# Minibinder design against ResD

The target is the putative transcriptional regulatory protein ResD from the Terrabacteria group.

Target sequence: MQANLRRGQVNITKTVLEYKRLTLYPDSRQLLVDDKEVILTAHEFDILQLLMSQPDKVFSREQLYQAVWKDGYYGENNTVNVHISNIRKKLKEQLPDEVIQTIYGIGFKLV

Starting binder sequence: SIRELGRIINRIGNYLWLYYYLKQQLRQGAPGRQQIRQQIRQAKREMRQLVQEYDQALQQVNDNSEEFQELQQLYNGAKDNIEDMIKEQ

Modelled complex:
Amino acid sequence: MQANLRRGQVNITKTVLEYKRLTLYPDSRQLLVDDKEVILTAHEFDILQLLMSQPDKVFSREQLYQAVWKDGYYGENNTVNVHISNIRKKLKEQLPDEVIQTIYGIGFKLV
Amino acid sequence: SIRELGRIINRIGNYLWLYYYLKQQLRQGAPGRQQIRQQIRQAKREMRQLVQEYDQALQQVNDNSEEFQELQQLYNGAKDNIEDMIKEQ
């Protein structure tokens, strides 16, 4: 499989991803919430971009880790939970409702 | 060591996952709300203890690598979030 799938840079790259009040620009690595920019770390951005690229998919922690941490750093799956928590905190500053849903025993998806 | 800090972050991550799952269950009207609230309080206590463990372990670390700086950025975000959670009662 092409390495670019983990970054969303191959053949199917959209110029913008939209989900509810979120607008994400993959090329400029910019996230807007109701037209206000929200600054994410590189990993936070990559995680959110992946979730937004397939909003109906449930991603396991392992799937998120492998897609975002391409250098093969295994065994740190629970750090994904911390990154997700930090994303949630940053989004909560602009949005009252949860955007990321936890799926018991499996992983995460968009609400 | 930086490995010990990483192990503590992993444990924090596990409780953060549980915390958000339990909060989600309350929003969705799951039965057993009193037990769920008790589990949330327990998760907060565990995360508070893990923050203390991390801060104590950090005192023994002399590291300025990019890996350590990234770990600290991650932890600082988690610590702030946990402190807010604790204030919510």
């Amino acid at each position: 499989m092409q390495a670019n799938l983990r970054r969303g840079q191959v053949n199917i790259t959209k110029t913008v991803l939209e989900y509810k009040r979120l607008t994400l620009y993959p090329d400029s690595r910019q996230l807007l919430v109701d037209d206000k920019e929200v600054i994410l770390t590189a990993h936070e951005f990559d995680i959110l971009q992946l979730l937004m690229s397939q909003p109906d998919k449930v991603f396991s922690r392992e799937q998120l880790y492998q897609a975002v941490w391409k250098d093969g750093y295994y065994g740190e799956n629970n750090t994904v939970n911390v990154h997700i928590s930090n994303i949630r905190k940053k989004l909560k500053e602009q949005l009252p409702d949860e955007v990321i849903q936890t799926i018991y025993g499996i992983g995460f998806k968009l609400v | 060591s930086i490995r010990e800090l990483g192990r503590i972050i992993n444990r924090i991550g596990n409780y953060l996952w549980l915390y958000y799952y339990l909060k989600q269950q309350l929003r969705q009207g799951a039965p057993g709300r009193q037990q769920i609230r008790q589990q949330i309080r327990q998760a907060k206590r565990e995360m508070r203890q893990l923050v203390q463990e991390y801060d104590q372990a950090l005192q023994q670390v002399n590291d300025n690598s990019e890996e350590f700086q990234e770990l600290q950025q991650l932890y600082n975000g988690a610590k702030d979030n946990i402190e807010d959670m604790i204030k919510e009662q």

All structures and effects on binding described here come from computation, not from experiment.

## Mutant 1: I9N, Y20E, D80M, D84L

Together, I9N, Y20E, D80M and D84L are expected to reduce affinity greatly relative to the starting design, which serves as the reference. Binder Y20 lies against target S85 and R88, whereas the smaller glutamate reaches only R88. L84 cannot keep the aspartate's salt bridge to target K89, although M80 now rests on that lysine. Binder N9, like the isoleucine, only grazes the target. The lost ring and charge pair are both plausible causes.

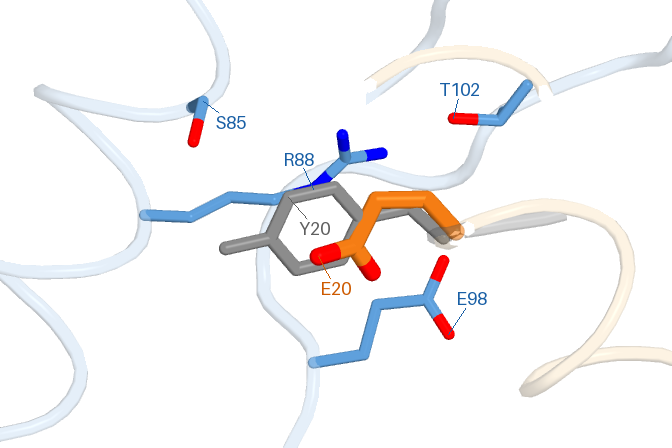
Y20E, with the old side chain in gray, the new one in orange, and target S85, R88, E98 and T102 in blue. The close-ups each come from a single predicted structure, whose polar contacts are dashed; the description keeps to bonds found in a majority of the models.

## Mutant 2: G13A, L74K

Pairing G13A with L74K gives a large predicted loss, and the binder can no longer be placed reliably on the target. In the reference, the G13 backbone hydrogen-bonds to target N81, and L74 sits against target V82 and H83. A methyl group may crowd the first site, and a charge may be costly to bury in the second.

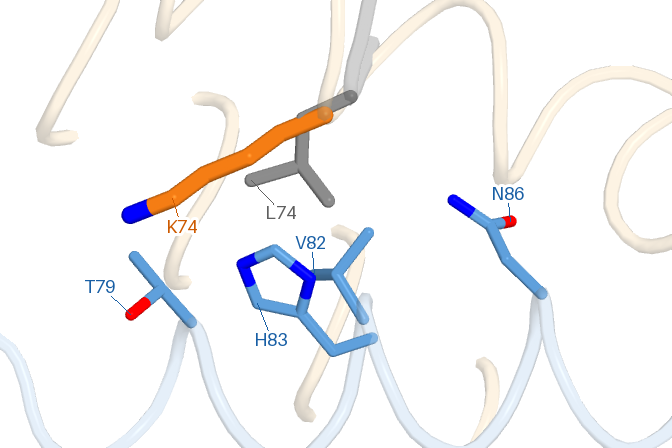
L74K overlaid on the reference pose, near target T79, V82, H83 and N86.

## Mutant 3: I9M, G13A, L16E, E88Q

Predicted affinity falls sharply with I9M, G13A, L16E and E88Q, and no dependable binding mode emerges. Binder I9 and E88 have little or no target contact in the reference, so suspicion falls on the other changes. G13A again adds bulk at a close approach, while L16E puts a charge where leucine covers target V82 and S85.

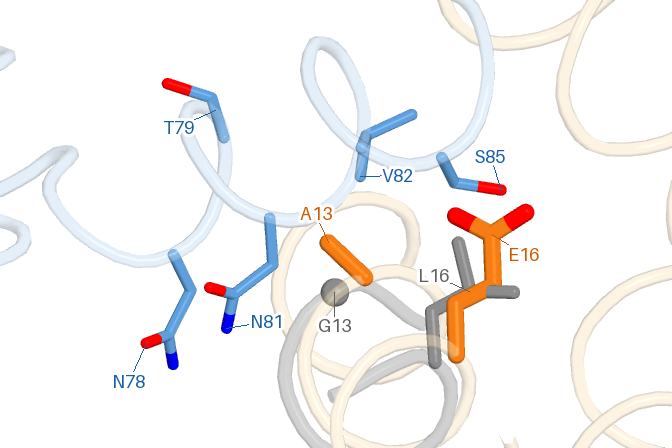
G13A and L16E superimposed on the reference pose, with target N81, V82 and S85.

## Mutant 4: G6Y, E67R

G6Y with E67R is expected to enhance affinity, and this mutant becomes the reference. Binder Y6 reaches target E76, where glycine has no stable contact. On helix 3, E67 only brushes target Y73, but R67 lies against that ring and forms a salt bridge with target E76. Binder I9 also settles onto target V82. Both changes add contacts, so neither can take sole credit.

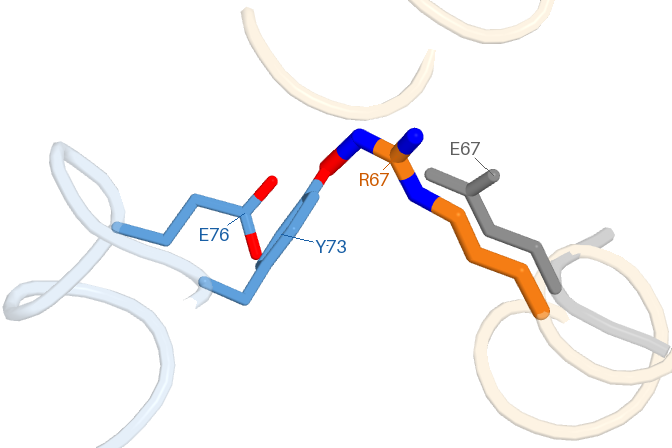
E67R beside target Y73 and E76.

## Mutant 5: I9Y, E70D

A large predicted loss follows from I9Y and E70D. The tyrosine keeps isoleucine's contact with target V82 and adds packing and a hydrogen bond at target T79, while D70 gives up a faint contact with target H43. Elsewhere, binder N10 loses its hydrogen bond to the target T79 backbone, and binder R67 and Q73 come away from target Y73 and T41, respectively. The larger ring may not fit here without displacing its neighbours.

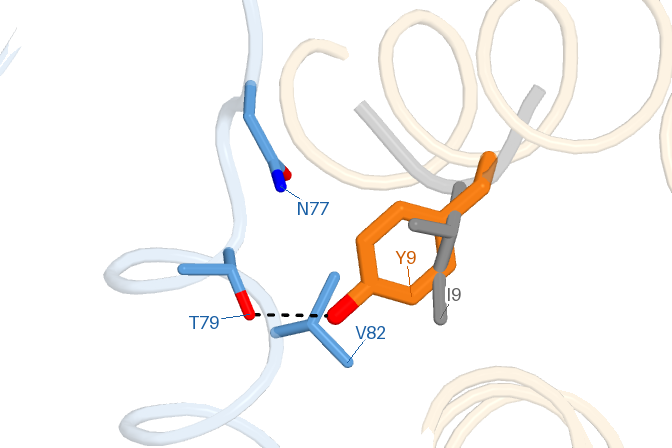
I9Y with target N77, T79 and V82.

## Mutant 6: I9Y, Q60G

Combining I9Y with Q60G is also expected to reduce affinity greatly. Y9 makes the same contacts as in mutant 5, and the same ones disappear elsewhere. Binder position 60, on helix 2, is off the interface with either residue. The repeated pattern points to a poor fit for tyrosine in this reference, though glycine could also destabilize helix 2.

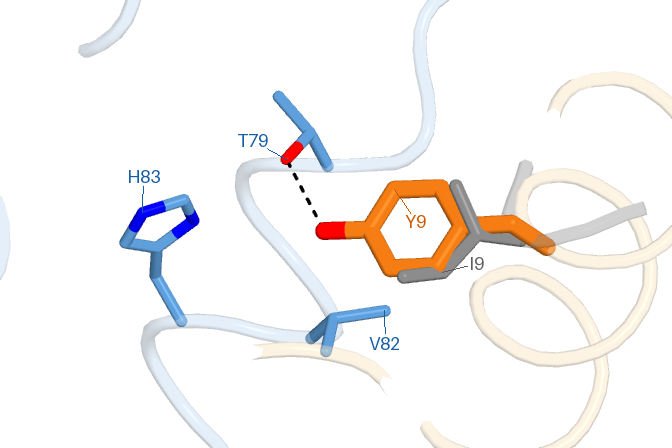
I9Y with target T79, V82 and H83.

## Mutant 7: W17L, Q73E

W17L and Q73E bring a predicted gain, and both are carried into the new reference. On helix 1, L17 touches the same target residues as tryptophan: N81, T102, Y104 and F108. A compact hydrophobic side chain therefore seems sufficient for this partly aromatic patch. Binder E73 has less contact with target T41 than glutamine does. Binder R3 gains a salt bridge to target E76, while binder N10 lets go of target N78 and T79. These mixed shifts do not clearly explain the gain.

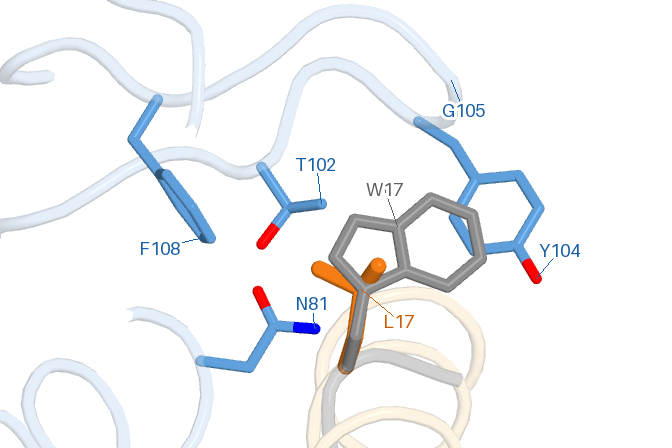
W17L among target N81, T102, Y104 and F108.

## Mutant 8: I9Y, N62R, L71M, L74A

The set I9Y, N62R, L71M and L74A is expected to enhance affinity, making this mutant the reference. A74 keeps the backbone hydrogen bond to target N86 but gives up leucine's packing against target T79, V82 and H83. Y9 covers target T79 and V82 and hydrogen-bonds to T79. Binder N10 regains target N78, and binder E70 meets target H43, although the R3 salt bridge is among several contacts lost. Binder positions 62 and 71 stay off the interface.

Since binder positions 9 and 74 face the same patch, alanine may make room for the tyrosine that fares badly alongside L74 in mutants 5 and 6. Other residues differ too, so this pairing is an inference.

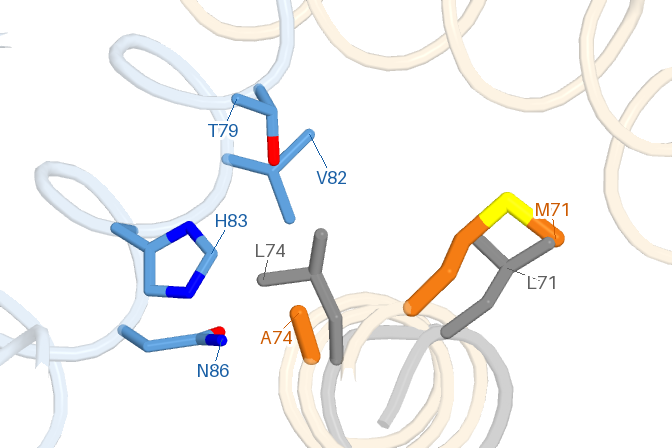
L74A and L71M, shown with target T79, V82, H83 and N86.

## Mutant 9: L16Y, L17A

With L16Y and L17A, the predicted loss is large. Y16 contacts target V82 and S85 just as leucine does, adding bulk without new partners. A17 retains target N81 but falls short of Y104 and F108. Uncovering these target rings is a likely cost, and crowding by Y16 may add to it.

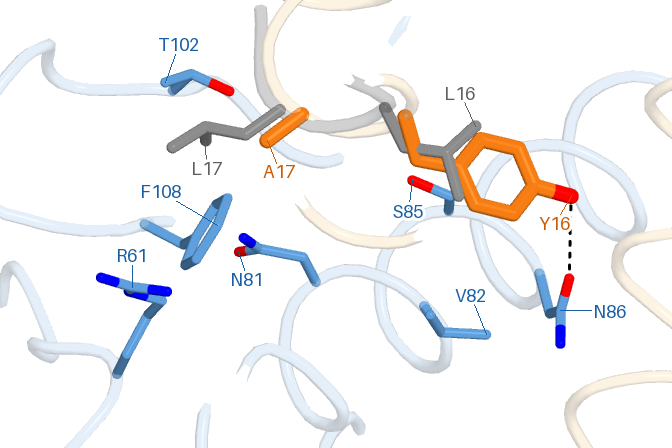
L16Y and L17A facing target N81, V82, S85 and F108.

## Mutant 10: L17M, R67M, E70S, N81M

Affinity is expected to drop with L17M, R67M, E70S and N81M. M17 preserves leucine's contacts, and M81 adds target S85 to the contact with target K89. Several polar links vanish, however: binder R67 to target D71 and Y74 (its partners in this reference), binder E70 to target H83, and binder D84 to target K89. Which of these matters cannot be separated here.

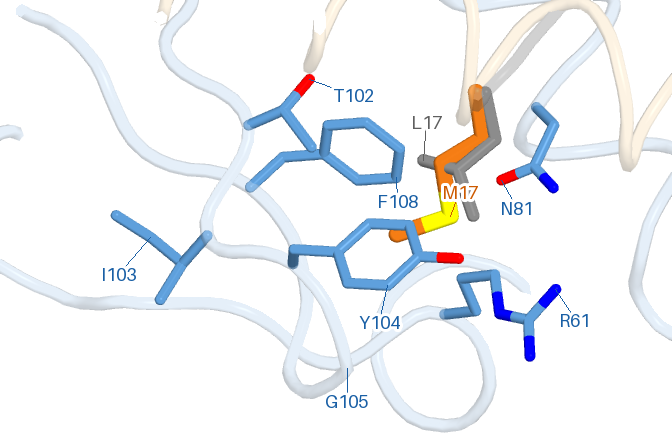
L17M surrounded by target N81, T102, Y104 and F108.

## Mutant 11: Y9I, R67E

Y9I plus R67E produces a large predicted loss. Isoleucine keeps target V82 but loses T79, and E67 places a negative charge near target D71, where arginine forms a salt bridge. Binder N10 and G13 also lose their backbone hydrogen bonds, and binder L16 leaves target V82. Charge repulsion and a less well seated helix 1 could both contribute.

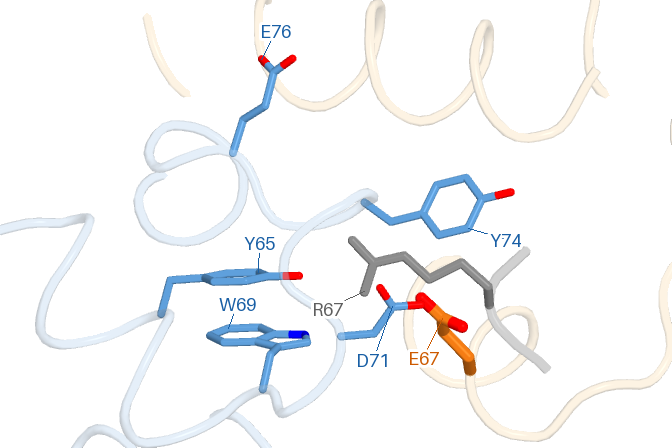
R67E near target D71, Y74 and E76.

## Mutant 12: Y21F, R67G

Y21F and R67G leave predicted affinity essentially unchanged, and the reference stays. F21 rests on target T102 and Y104 as tyrosine does, suggesting that the hydroxyl is unnecessary. G67 loses all of arginine's contacts, while binder E88 gains a salt bridge to target K92. The R67 contacts thus appear dispensable, or at least replaceable.

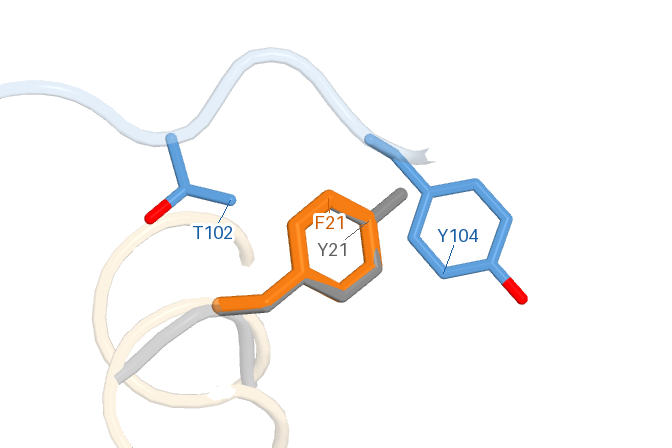
Y21F against target T102 and Y104.

## Mutant 13: Y9L, R67E

Y9L with R67E is expected to reduce affinity. Leucine covers target T79 and V82 but lacks tyrosine's hydrogen bond, and E67 has no stable partner. Helix 1 loses the same contacts as in mutant 11, though binder Y6 and N10 pick up others. The two mutants differ only at position 9, so the milder loss here favors leucine over isoleucine, perhaps because it reaches target T79.

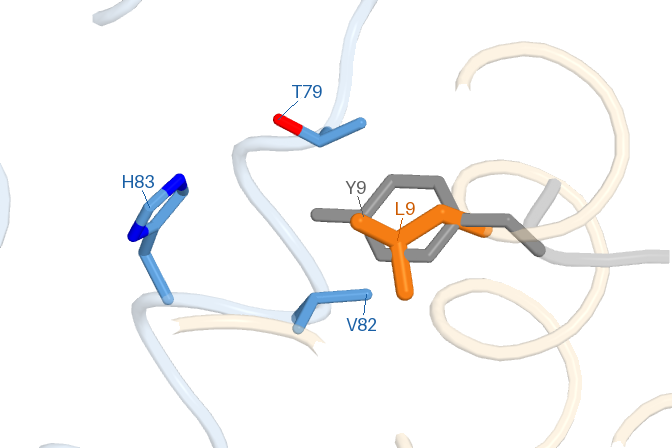
Y9L next to target T79, V82 and H83.

## Mutant 14: Y9R, A74L

Introducing Y9R and A74L causes a steep predicted loss, and the modelled complex is too uncertain to assign contacts. Arginine puts a charge where tyrosine covers target T79 and V82, and leucine restores bulk at binder position 74. The two may compete for the same space.

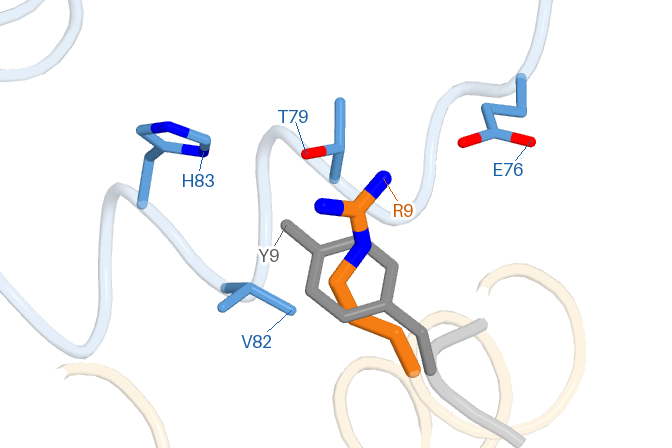
Y9R laid onto the reference pose, with target E76, T79, V82 and H83.

## Mutant 15: G13L, Y20D, R67F, N81Y

G13L, Y20D, R67F and N81Y are together expected to reduce affinity severely, and they yield no trustworthy pose. Leucine may obstruct the close approach of binder G13 to target N81, and Y20D removes the ring that covers target S85 and R88. The effects of the new aromatic residues on helix 3 cannot be told apart from these.

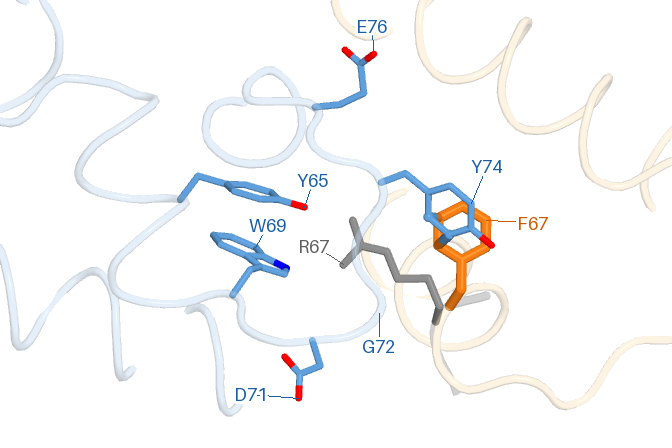
R67F with target W69, D71, Y74 and E76.

## Mutant 16: Q24M, N81M

The changes Q24M and N81M give a predicted loss. M24 touches target E98 but cannot replace glutamine's hydrogen bond to the target T102 backbone. M81 again adds packing against target S85, and binder E70 loses its hydrogen bond to target H83. The extra nonpolar contact apparently does not make up for the lost polar ones.

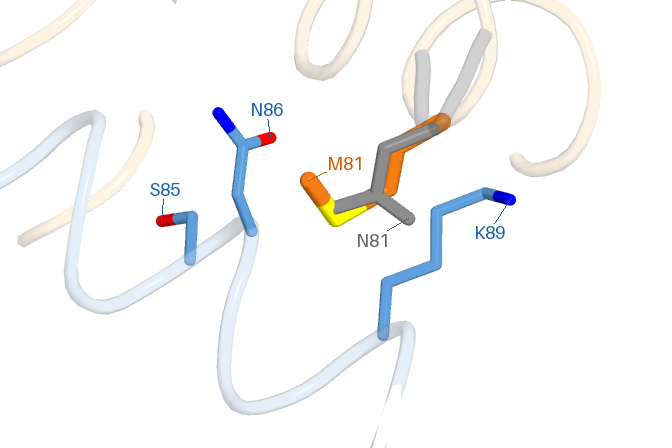
N81M alongside target S85, N86 and K89.

## Final design: G6Y, I9Y, W17L, N62R, E67R, L71M, Q73E, L74A

Mutant 8, which inherits the changes of mutants 4 and 7, is the best design overall. It has a confidently modelled interface and a large predicted gain over the start.

Final binder sequence: SIRELYRIYNRIGNYLLLYYYLKQQLRQGAPGRQQIRQQIRQAKREMRQLVQEYDQALQQVRDNSERFQEMQEAYNGAKDNIEDMIKEQ

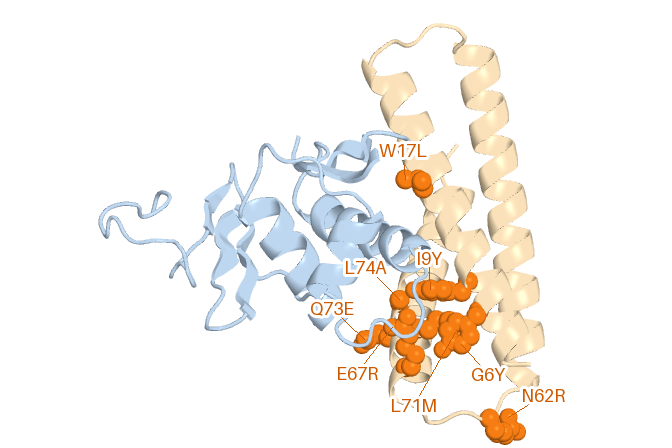
The final complex, with the target in pale blue, the binder in pale orange, and side chains that differ from the start as orange spheres.

## What ResD wants from a binder

The predictions favor an interface carried by binder helices 1 and 3. On helix 1, they favor tyrosine at position 9 over target T79 and V82, apparently provided that binder position 74 is small. Binder L16 suits target V82 and S85, and binder L17 suits target Y104 and F108. The better designs also keep glycine at 13, tyrosine at 20, either tyrosine or phenylalanine at 21, and glutamine at 24 to bond with the target backbone.

On helix 3, the favored pattern has alanines at 74 and 78 close to target N86, with binder E70 facing target H43 and H83, and binder N81 and D84 facing target K89. Arginine at binder position 67 complements an acidic patch but seems optional.

The predictions argue against enlarging binder G13, shrinking L17 to alanine, pairing bulky residues at 9 and 74, placing acids at 16, 20 or 67, and trading the polar residues at 24, 81 and 84 for hydrophobic ones. Each of these cautions is inferred from mutants carrying several changes at once.